The target is the bacterial ribonuclease VapC, and the sequence shown may cover only one domain of it.

Target sequence: MGSLTLPAGGLVYLDANGLIYSVERVEPYRTLLEPMWQAAQDSDITLVSSPILIIEALVKPLRDGNAEIEMQYRELFRANAIRLLEASYPIFEDAARLRAEARLTTPDAIHAATALQVGCALFITNDTDFRRVEGLPIAILDDLADDGQF

Starting nanobody (VHH), numbered sequentially along the chain rather than by an antibody scheme: QVQLQESGGGLVQAGDSLRLSCAASGRTSSIFVMGWFRQAPGKEREFVAGIKLKDGSTHYADFVKGRFTISRDNVKNTVYLQMNSLKPEDTAVYYCAAVRFPLISTSANFYDYWGQGTQVTVSS

Computed backbone of the complex, before any changes:
């Protein structure tokens, strides 16, 4: 199992799967993501995402009535452990273009548009569909879990 | 392979103070957060206080209301809970907890490592 290579500084974007793996303790991804959380705590990087992350994280705990997991997500957002970037009209316009051109789902298109607008140094995901987005500096967690190369 | 050992519990009178200690040993360099939970008979474990070891930032349960203070000594790998103005309802087994994640969670399920607990009894 490989390790996640982090930039020396700047913005690191995390999508919903990476957050879910960390909070809901899904291995091997939780362990793979530990260096990212450490770097963010040390202020070596700034961990960012889109507000749509709130929807993606809370839907299942709310549907399942899992108040414990719901509270864990709410505490994480309240503590600003991951900075949620402002959703803006230009981001939604860019997301529409990405959805049309790269055949992304709406949440994925919003994530990609947000990351491109802010100019993140790394985009951490487990969804290979993001490879279709030109200019996105992607790390795929499954690539690290499978063959140790990143 | 982190071991946590609590100490400092005991029997005290209402209004008294008590200081709990939790010493961590083993692979302590990867622990980001330590904290205290308590469990009264017939109740579930509840969060008391937590601290991030790197920067010392803290979070307290609402019932603490400034009576308890969590602190750390990174040289000794020890975390303390100073409990002032103790009340009979503070009677519980107090557990030290630790996790390799840099957020203080109020959920017991979030923590990977636990001590065996120390009894605090507050008589009226």
């Amino acid at each position: 199992m490989g390790s996640l290579t982090l930039p020396a500084g700047g913005l690191v974007y995390l999508d919903a799967n990476g957050l879910i793996y960390s909070v809901e303790r899904v291995e091997p991804y939780r362990t793979l993501l530990e260096p990212m959380w450490q770097a963010a705590q040390d202020s070596d990087i700034t961990l960012v995402s889109s507000p749509i992350l709130i929807i993606e994280a809370l839907v299942k705990p709310l549907r399942d009535g899992n108040a414990e997991i719901e509270m864990q997500y709410r505490e994480l957002f309240r503590a600003n452990a991951i900075r949620l970037l402002e959703a803006s009209y230009p981001i939604f316009e860019d997301a529409a273009r990405l959805r049309a051109e790269a055949r992304l789902t709406t949440p994925d298109a919003i994530h990609a548009a947000t990351a491109l607008q802010v100019g993140c140094a790394l985009f951490i995901t487990n969804d290979t569909d993001f490879r279709r987005v030109e200019g996105l500096p992607i790390a795929i967690l499954d690539d690290l879990a499978d063959d140790g190369q990143f | 392979q982190v071991q946590l050992q609590e100490s400092g519990g005991g029997l005290v009178q209402a209004g008294d103070s008590l200081r709990l200690s939790c010493a961590a040993s083993g692979r302590t360099s990867s622990i980001f957060v330590m904290g205290w939970f308590r469990q009264a008979p017939g109740k579930e474990r509840e969060f008391v206080a937590g601290i991030k070891l790197k920067d010392g930032s803290t979070h307290y349960a609402d019932f603490v209301k400034g009576r308890f203070t969590i602190s750390r000594d990174n040289v000794k790998n020890t975390v303390y809970l100073q409990m002032n103005s103790l009340k009979p309802e503070d009677t519980a087994v107090y557990y030290c907890a630790a996790v390799r994640f840099p957020l203080i969670s109020t959920s017991a399920n979030f923590y990977d490592y636990w001590g065996q607990g120390t009894q605090v009894t507050v008589s009226s």

All structures and effects on binding described here come from computation, and none has been measured.

## Round 1: V99I

With V99I, in the nanobody's CDR3, computed binding goes up. The starting design cannot be placed on the target with confidence, so there are no earlier contacts to compare. Isoleucine keeps valine's branched, hydrophobic character and adds a carbon, but it only grazes the target's R30. So light a contact hardly explains the gain, and the larger side chain may instead help position the loop. The V99I design becomes the baseline.

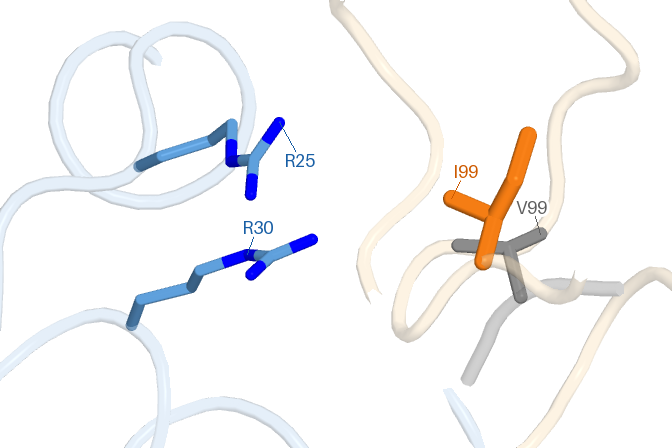
V99I beside the target's R25 and R30, with the old side chain in gray, the new one in orange and target residues in blue. These views use one predicted model apiece and draw its polar contacts as dashes; the text counts only contacts that most of the models share.

## Round 2: K54I

The CDR2 change K54I is predicted to be strongly deleterious. In the baseline, K54 lies against the target's helical residues Q41 and D42 and forms a salt bridge with D42. With isoleucine, the model no longer finds a reliable binding mode. A hydrocarbon side chain offers neither charge nor a hydrogen bond to the aspartate, which probably makes it a poor neighbor for this polar patch. K54 stays.

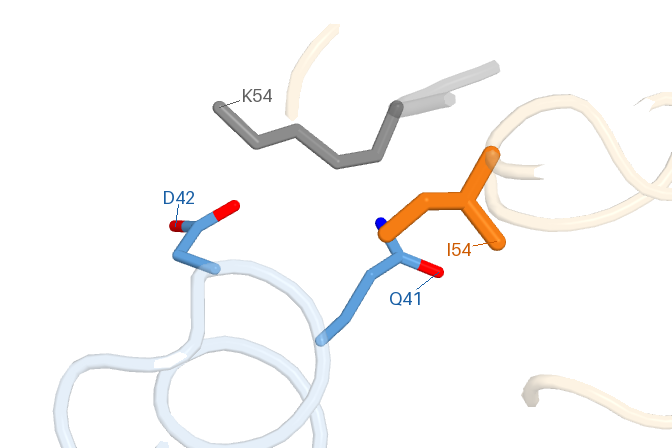
K54I with the target's Q41 and D42.

## Round 3: S30E

Computed binding drops sharply with S30E in CDR1. The baseline's serine only brushes the target's E34, yet the glutamate variant has no dependable placement. A likely reason is that the longer side chain brings a negative charge up to another one. Even a residue that contributes little contact can be restricted by what it faces. The change is discarded.

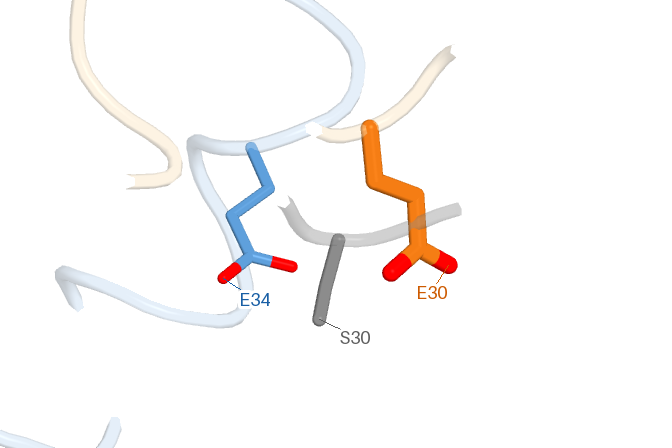
S30E next to the target's E34.

## Round 4: K54H

K54H, another CDR2 change, is favored by the calculation. Histidine keeps lysine's packing against the target's Q41 and D42. In place of the salt bridge it forms a hydrogen bond with D42, and it also bonds to the backbone of Q41. Read alongside the isoleucine result, this suggests that the site needs a polar partner, though not necessarily a full positive charge. H54 joins I99 in the baseline.

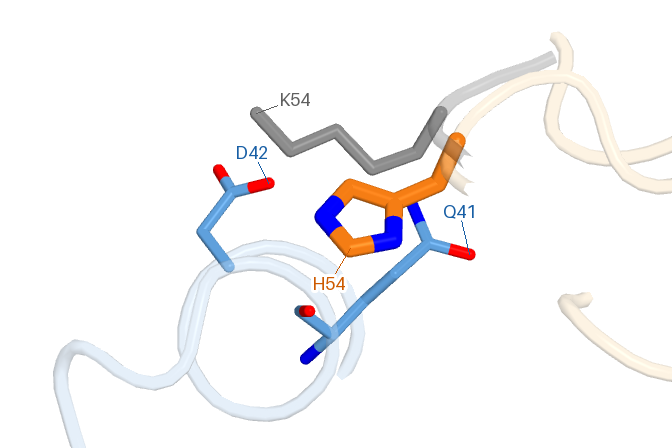
K54H alongside the target's Q41 and D42.

## Round 5: S105W

The calculation heavily disfavors S105W in CDR3. Serine makes only glancing contact with the target's Q72. With tryptophan the nanobody shifts on the target, and the new ring ends up just touching Q41.

The shifted arrangement has contacts of its own: the nanobody's K52 forms a salt bridge with the target's D42, F101 packs against E34, and P102 makes a backbone hydrogen bond to Q41. However, the nanobody's F32 leaves the target's W37, and H54 loses its packing and hydrogen bond with Q41. The bulky ring probably does not fit the original arrangement, and the new contacts do not appear to make up for those lost. The baseline keeps S105.

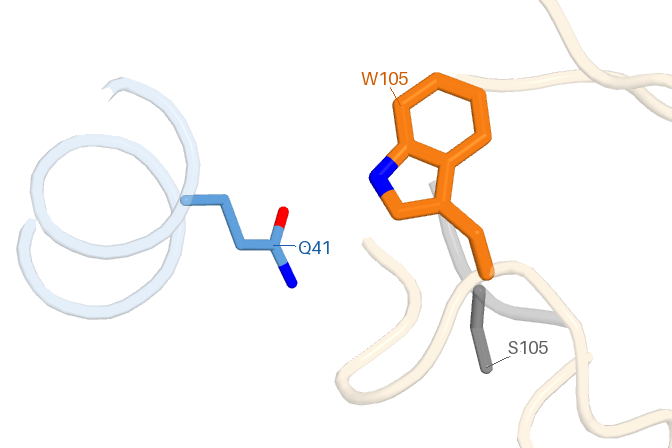
S105W near the target's Q41, with the previous binder superposed on the new pose.

## Round 6: F32P

F32P in CDR1 sends computed binding far down. The baseline's phenylalanine rests on the target's W37, Q38 and Q41, giving a broad contact along a helix. The proline variant cannot be docked with confidence. Proline removes the aromatic surface and also restricts the backbone, and this round cannot separate those effects. F32 is retained.

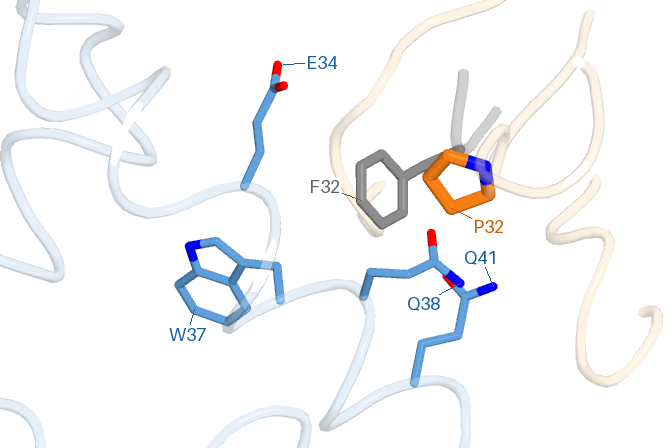
F32P facing the target's E34, W37, Q38 and Q41.

## Round 7: F110Y

A large loss in binding is predicted for F110Y in CDR3. F110 packs against the target's E68, I69 and Q72 and makes a backbone hydrogen bond to R25. Tyrosine preserves all of this and adds packing on R25, while elsewhere the nanobody's H54 loses its hydrogen bond to the target's D42. These small differences do not account for so large a drop. The added hydroxyl may be hard to accommodate, but the contacts do not show it. The baseline is unchanged.

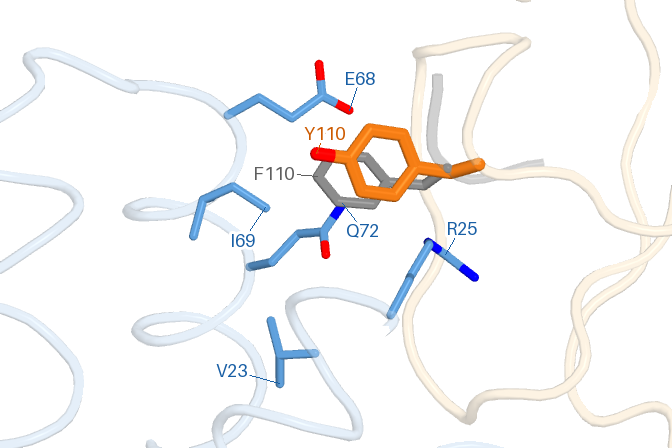
F110Y among the target's V23, R25, E68, I69 and Q72.

## Round 8: F110L

At the same position, F110L is predicted to be beneficial. Leucine keeps the backbone hydrogen bond to the target's R25 and the packing on E68 and Q72, and it trades contact with I69 for packing on R25. Elsewhere, the nanobody's R100 gains packing on the target's R30, and S105 gains a hydrogen bond to E68. The salt bridge from the nanobody's D112 to R25 is lost, as is the hydrogen bond from H54 to D42.

That last bond disappears with both tyrosine and leucine, so it cannot explain their opposite outcomes. One reading is that a smaller nonpolar side chain lets CDR3 settle more comfortably. L110 is carried forward.

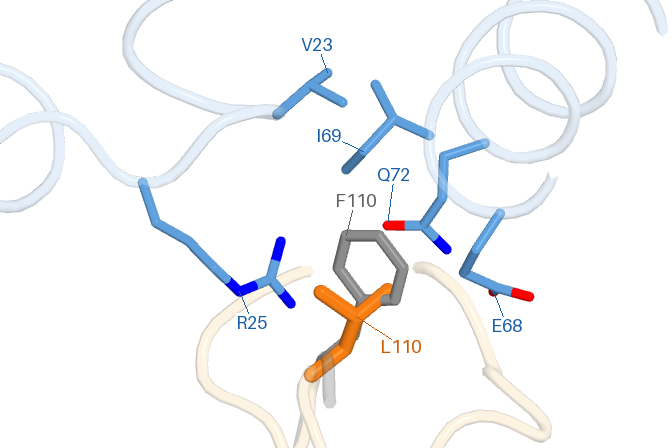
F110L among the target's V23, R25, E68, I69 and Q72.

## Round 9: F32V

F32V in CDR1 is strongly disfavored by the calculation. The phenylalanine again covers the target's W37, Q38 and Q41 in the baseline, and with valine no reliable complex emerges. Valine is hydrophobic and lacks proline's backbone ring, so the two results together point to the loss of the large aromatic side chain as the likely cause. F32 remains.

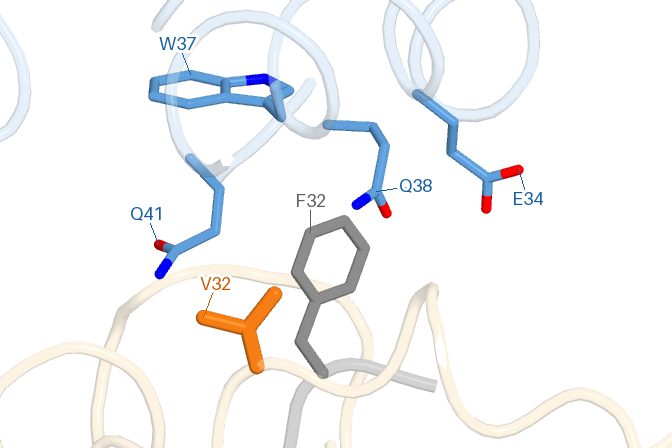
F32V facing the target's E34, W37, Q38 and Q41.

## Round 10: P102I

Computed binding rises with P102I in CDR3. Proline packs against the target's W37, whereas isoleucine reaches both W37 and L76. Bridging these hydrophobic residues, which lie on different helical stretches, plausibly explains the gain, although releasing proline's backbone constraint may also contribute.

Other contacts adjust. The hydrogen bond to the target's E68 passes from the nanobody's S105 to S107, L110 stops packing on E68, and F32 loses contact with the target's Q41. I102 enters the baseline.

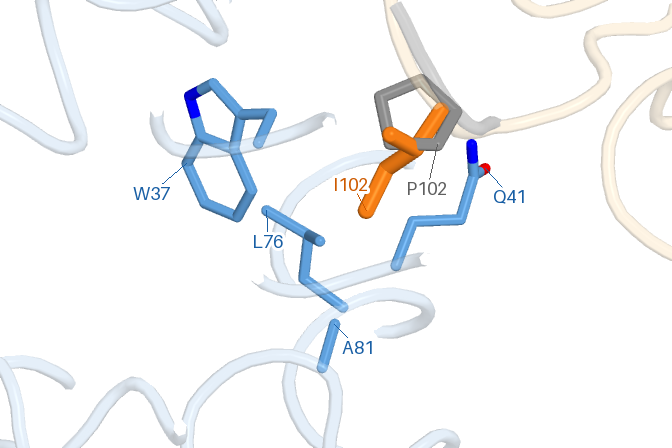
P102I with the target's W37, Q41, L76 and A81.

## Round 11: I102R

I102R is predicted to be highly deleterious. It replaces the isoleucine that packs on the target's W37 and L76, and the variant's position on the target becomes uncertain. Arginine is long and charged, and is probably costly to fit into a patch that accepts the compact, nonpolar proline and isoleucine. The baseline keeps I102.

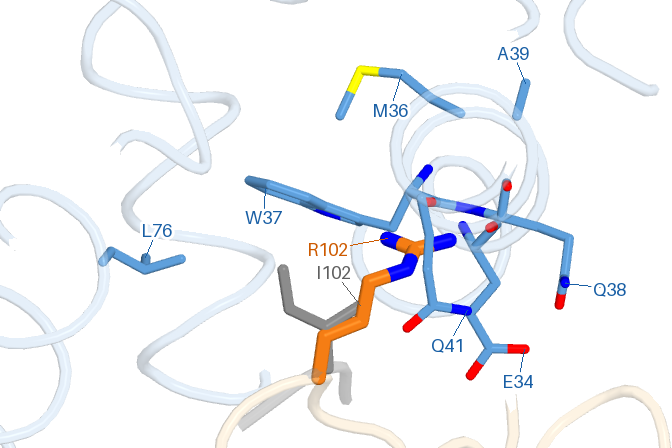
I102R near the target's W37, Q41 and L76, with the variant superposed on the baseline's pose.

## Round 12: R100Y

With R100Y in CDR3, computed binding falls steeply. The baseline's R100 forms salt bridges with the target's E27 and E34, hydrogen-bonds to T31 and packs against R30. The tyrosine variant yields no trustworthy placement. Although the arginine sits close to the like charge of R30, the neighboring glutamates appear to outweigh that cost, and a neutral ring cannot replace the salt bridges. R100 is kept.

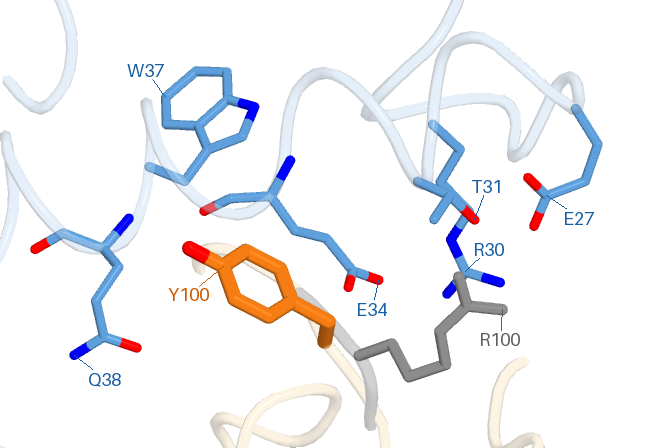
R100Y near the target's E27, R30, T31 and E34, with the variant superposed on the baseline's pose.

## Round 13: H54K

H54K, which restores the original CDR2 residue, is predicted to be about neutral. In this baseline, histidine again hydrogen-bonds to the target's D42, as well as to the backbone of Q41. Lysine exchanges those bonds for a salt bridge with D42 and still packs on both residues. Histidine's earlier advantage therefore seems to depend on the rest of the design, which has since gained L110 and I102. With no clear gain from reverting, H54 stays.

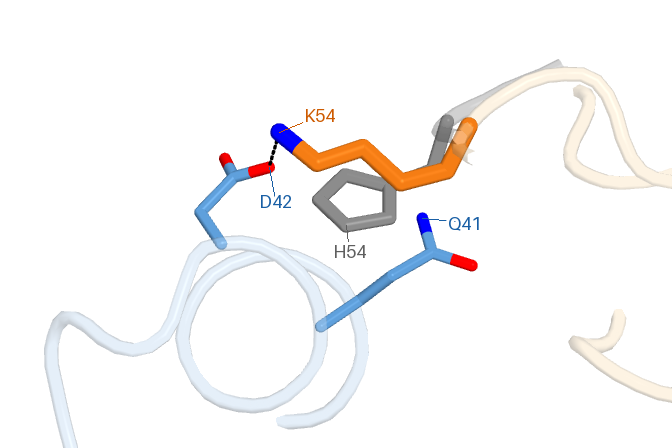
H54K beside the target's Q41 and D42.

## Round 14: D112W

The calculation disfavors D112W, in CDR3, by a wide margin. D112 forms a salt bridge with the target's R30 in the baseline, and with tryptophan the model cannot settle on a binding mode. The change removes the negative charge and adds considerable bulk, either of which could disturb this contact. It is not adopted.

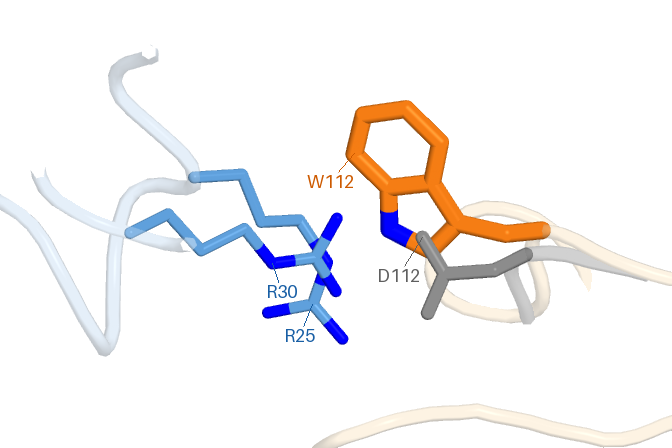
D112W by the target's R25 and R30, with the variant superposed on the baseline's pose.

## Round 15: D112Y

Computed binding also goes down sharply with D112Y. The salt bridge to the target's R30 is again removed, and the complex is again poorly defined. Aromatic rings can stack against arginine, but neither ring substitutes for aspartate here. The charge is probably important, although size cannot be excluded because both replacements are large. D112 is retained.

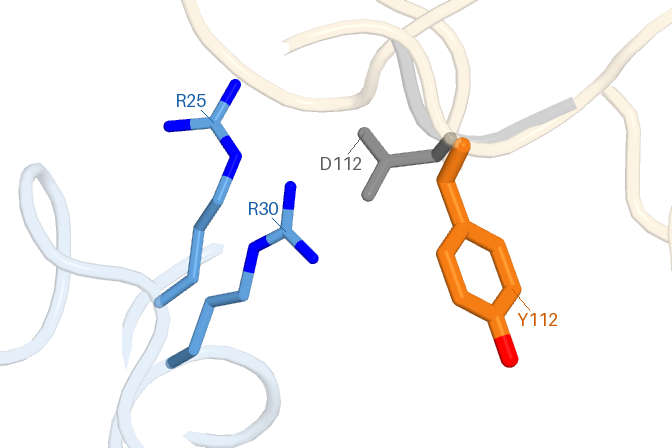
D112Y by the target's R25 and R30, with the variant superposed on the baseline's pose.

## The resulting design

The best design carries K54H, V99I, P102I and F110L. Its predicted binding is far better than that of the starting nanobody, and its interface is modelled with confidence.

Final sequence: QVQLQESGGGLVQAGDSLRLSCAASGRTSSIFVMGWFRQAPGKEREFVAGIKLHDGSTHYADFVKGRFTISRDNVKNTVYLQMNSLKPEDTAVYYCAAIRFILISTSANLYDYWGQGTQVTVSS

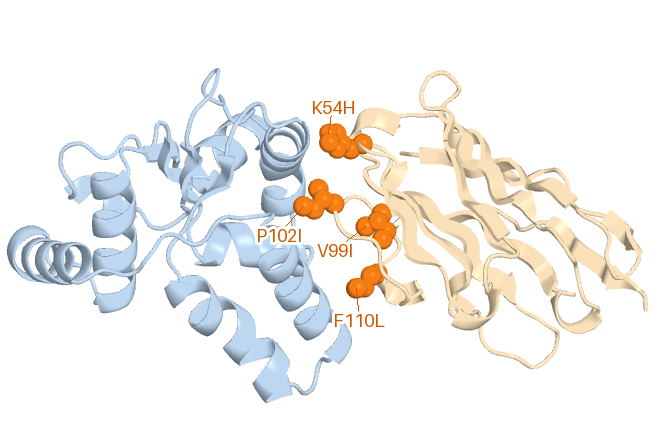
The final complex, with the target in pale blue, the nanobody in pale orange and the side chains that differ from the start as orange spheres.

## What the predictions favor on this target

The predictions favor nonpolar side chains over the target's W37 and L76. The nanobody's F32 packs on W37 and Q38 and appears to need its large ring, while I102 bridges W37 and L76. F101 covers the target's S22, V23, W37 and L76, and L103 lies on Q72, E75 and L76, though neither was varied.

Around this core, the calculations favor matched charges and hydrogen bonds. The nanobody's R100 pairs with the target's E27 and E34, its D112 pairs with R30, and its S107 bonds to E68. Binder position 54 suits histidine or lysine against the target's Q41 and D42. At binder position 110, beside the target's R25 and Q72, leucine is preferred to either aromatic residue, and at position 99 isoleucine is preferred to valine despite making little direct contact.

On the binder, the predictions argue against shrinking F32, placing isoleucine at 54 or arginine at 102, and exchanging the charges at 100 and 112 for aromatic rings. They also disfavor tyrosine at 110, tryptophan at 105, and glutamate at 30, where it would face the target's E34.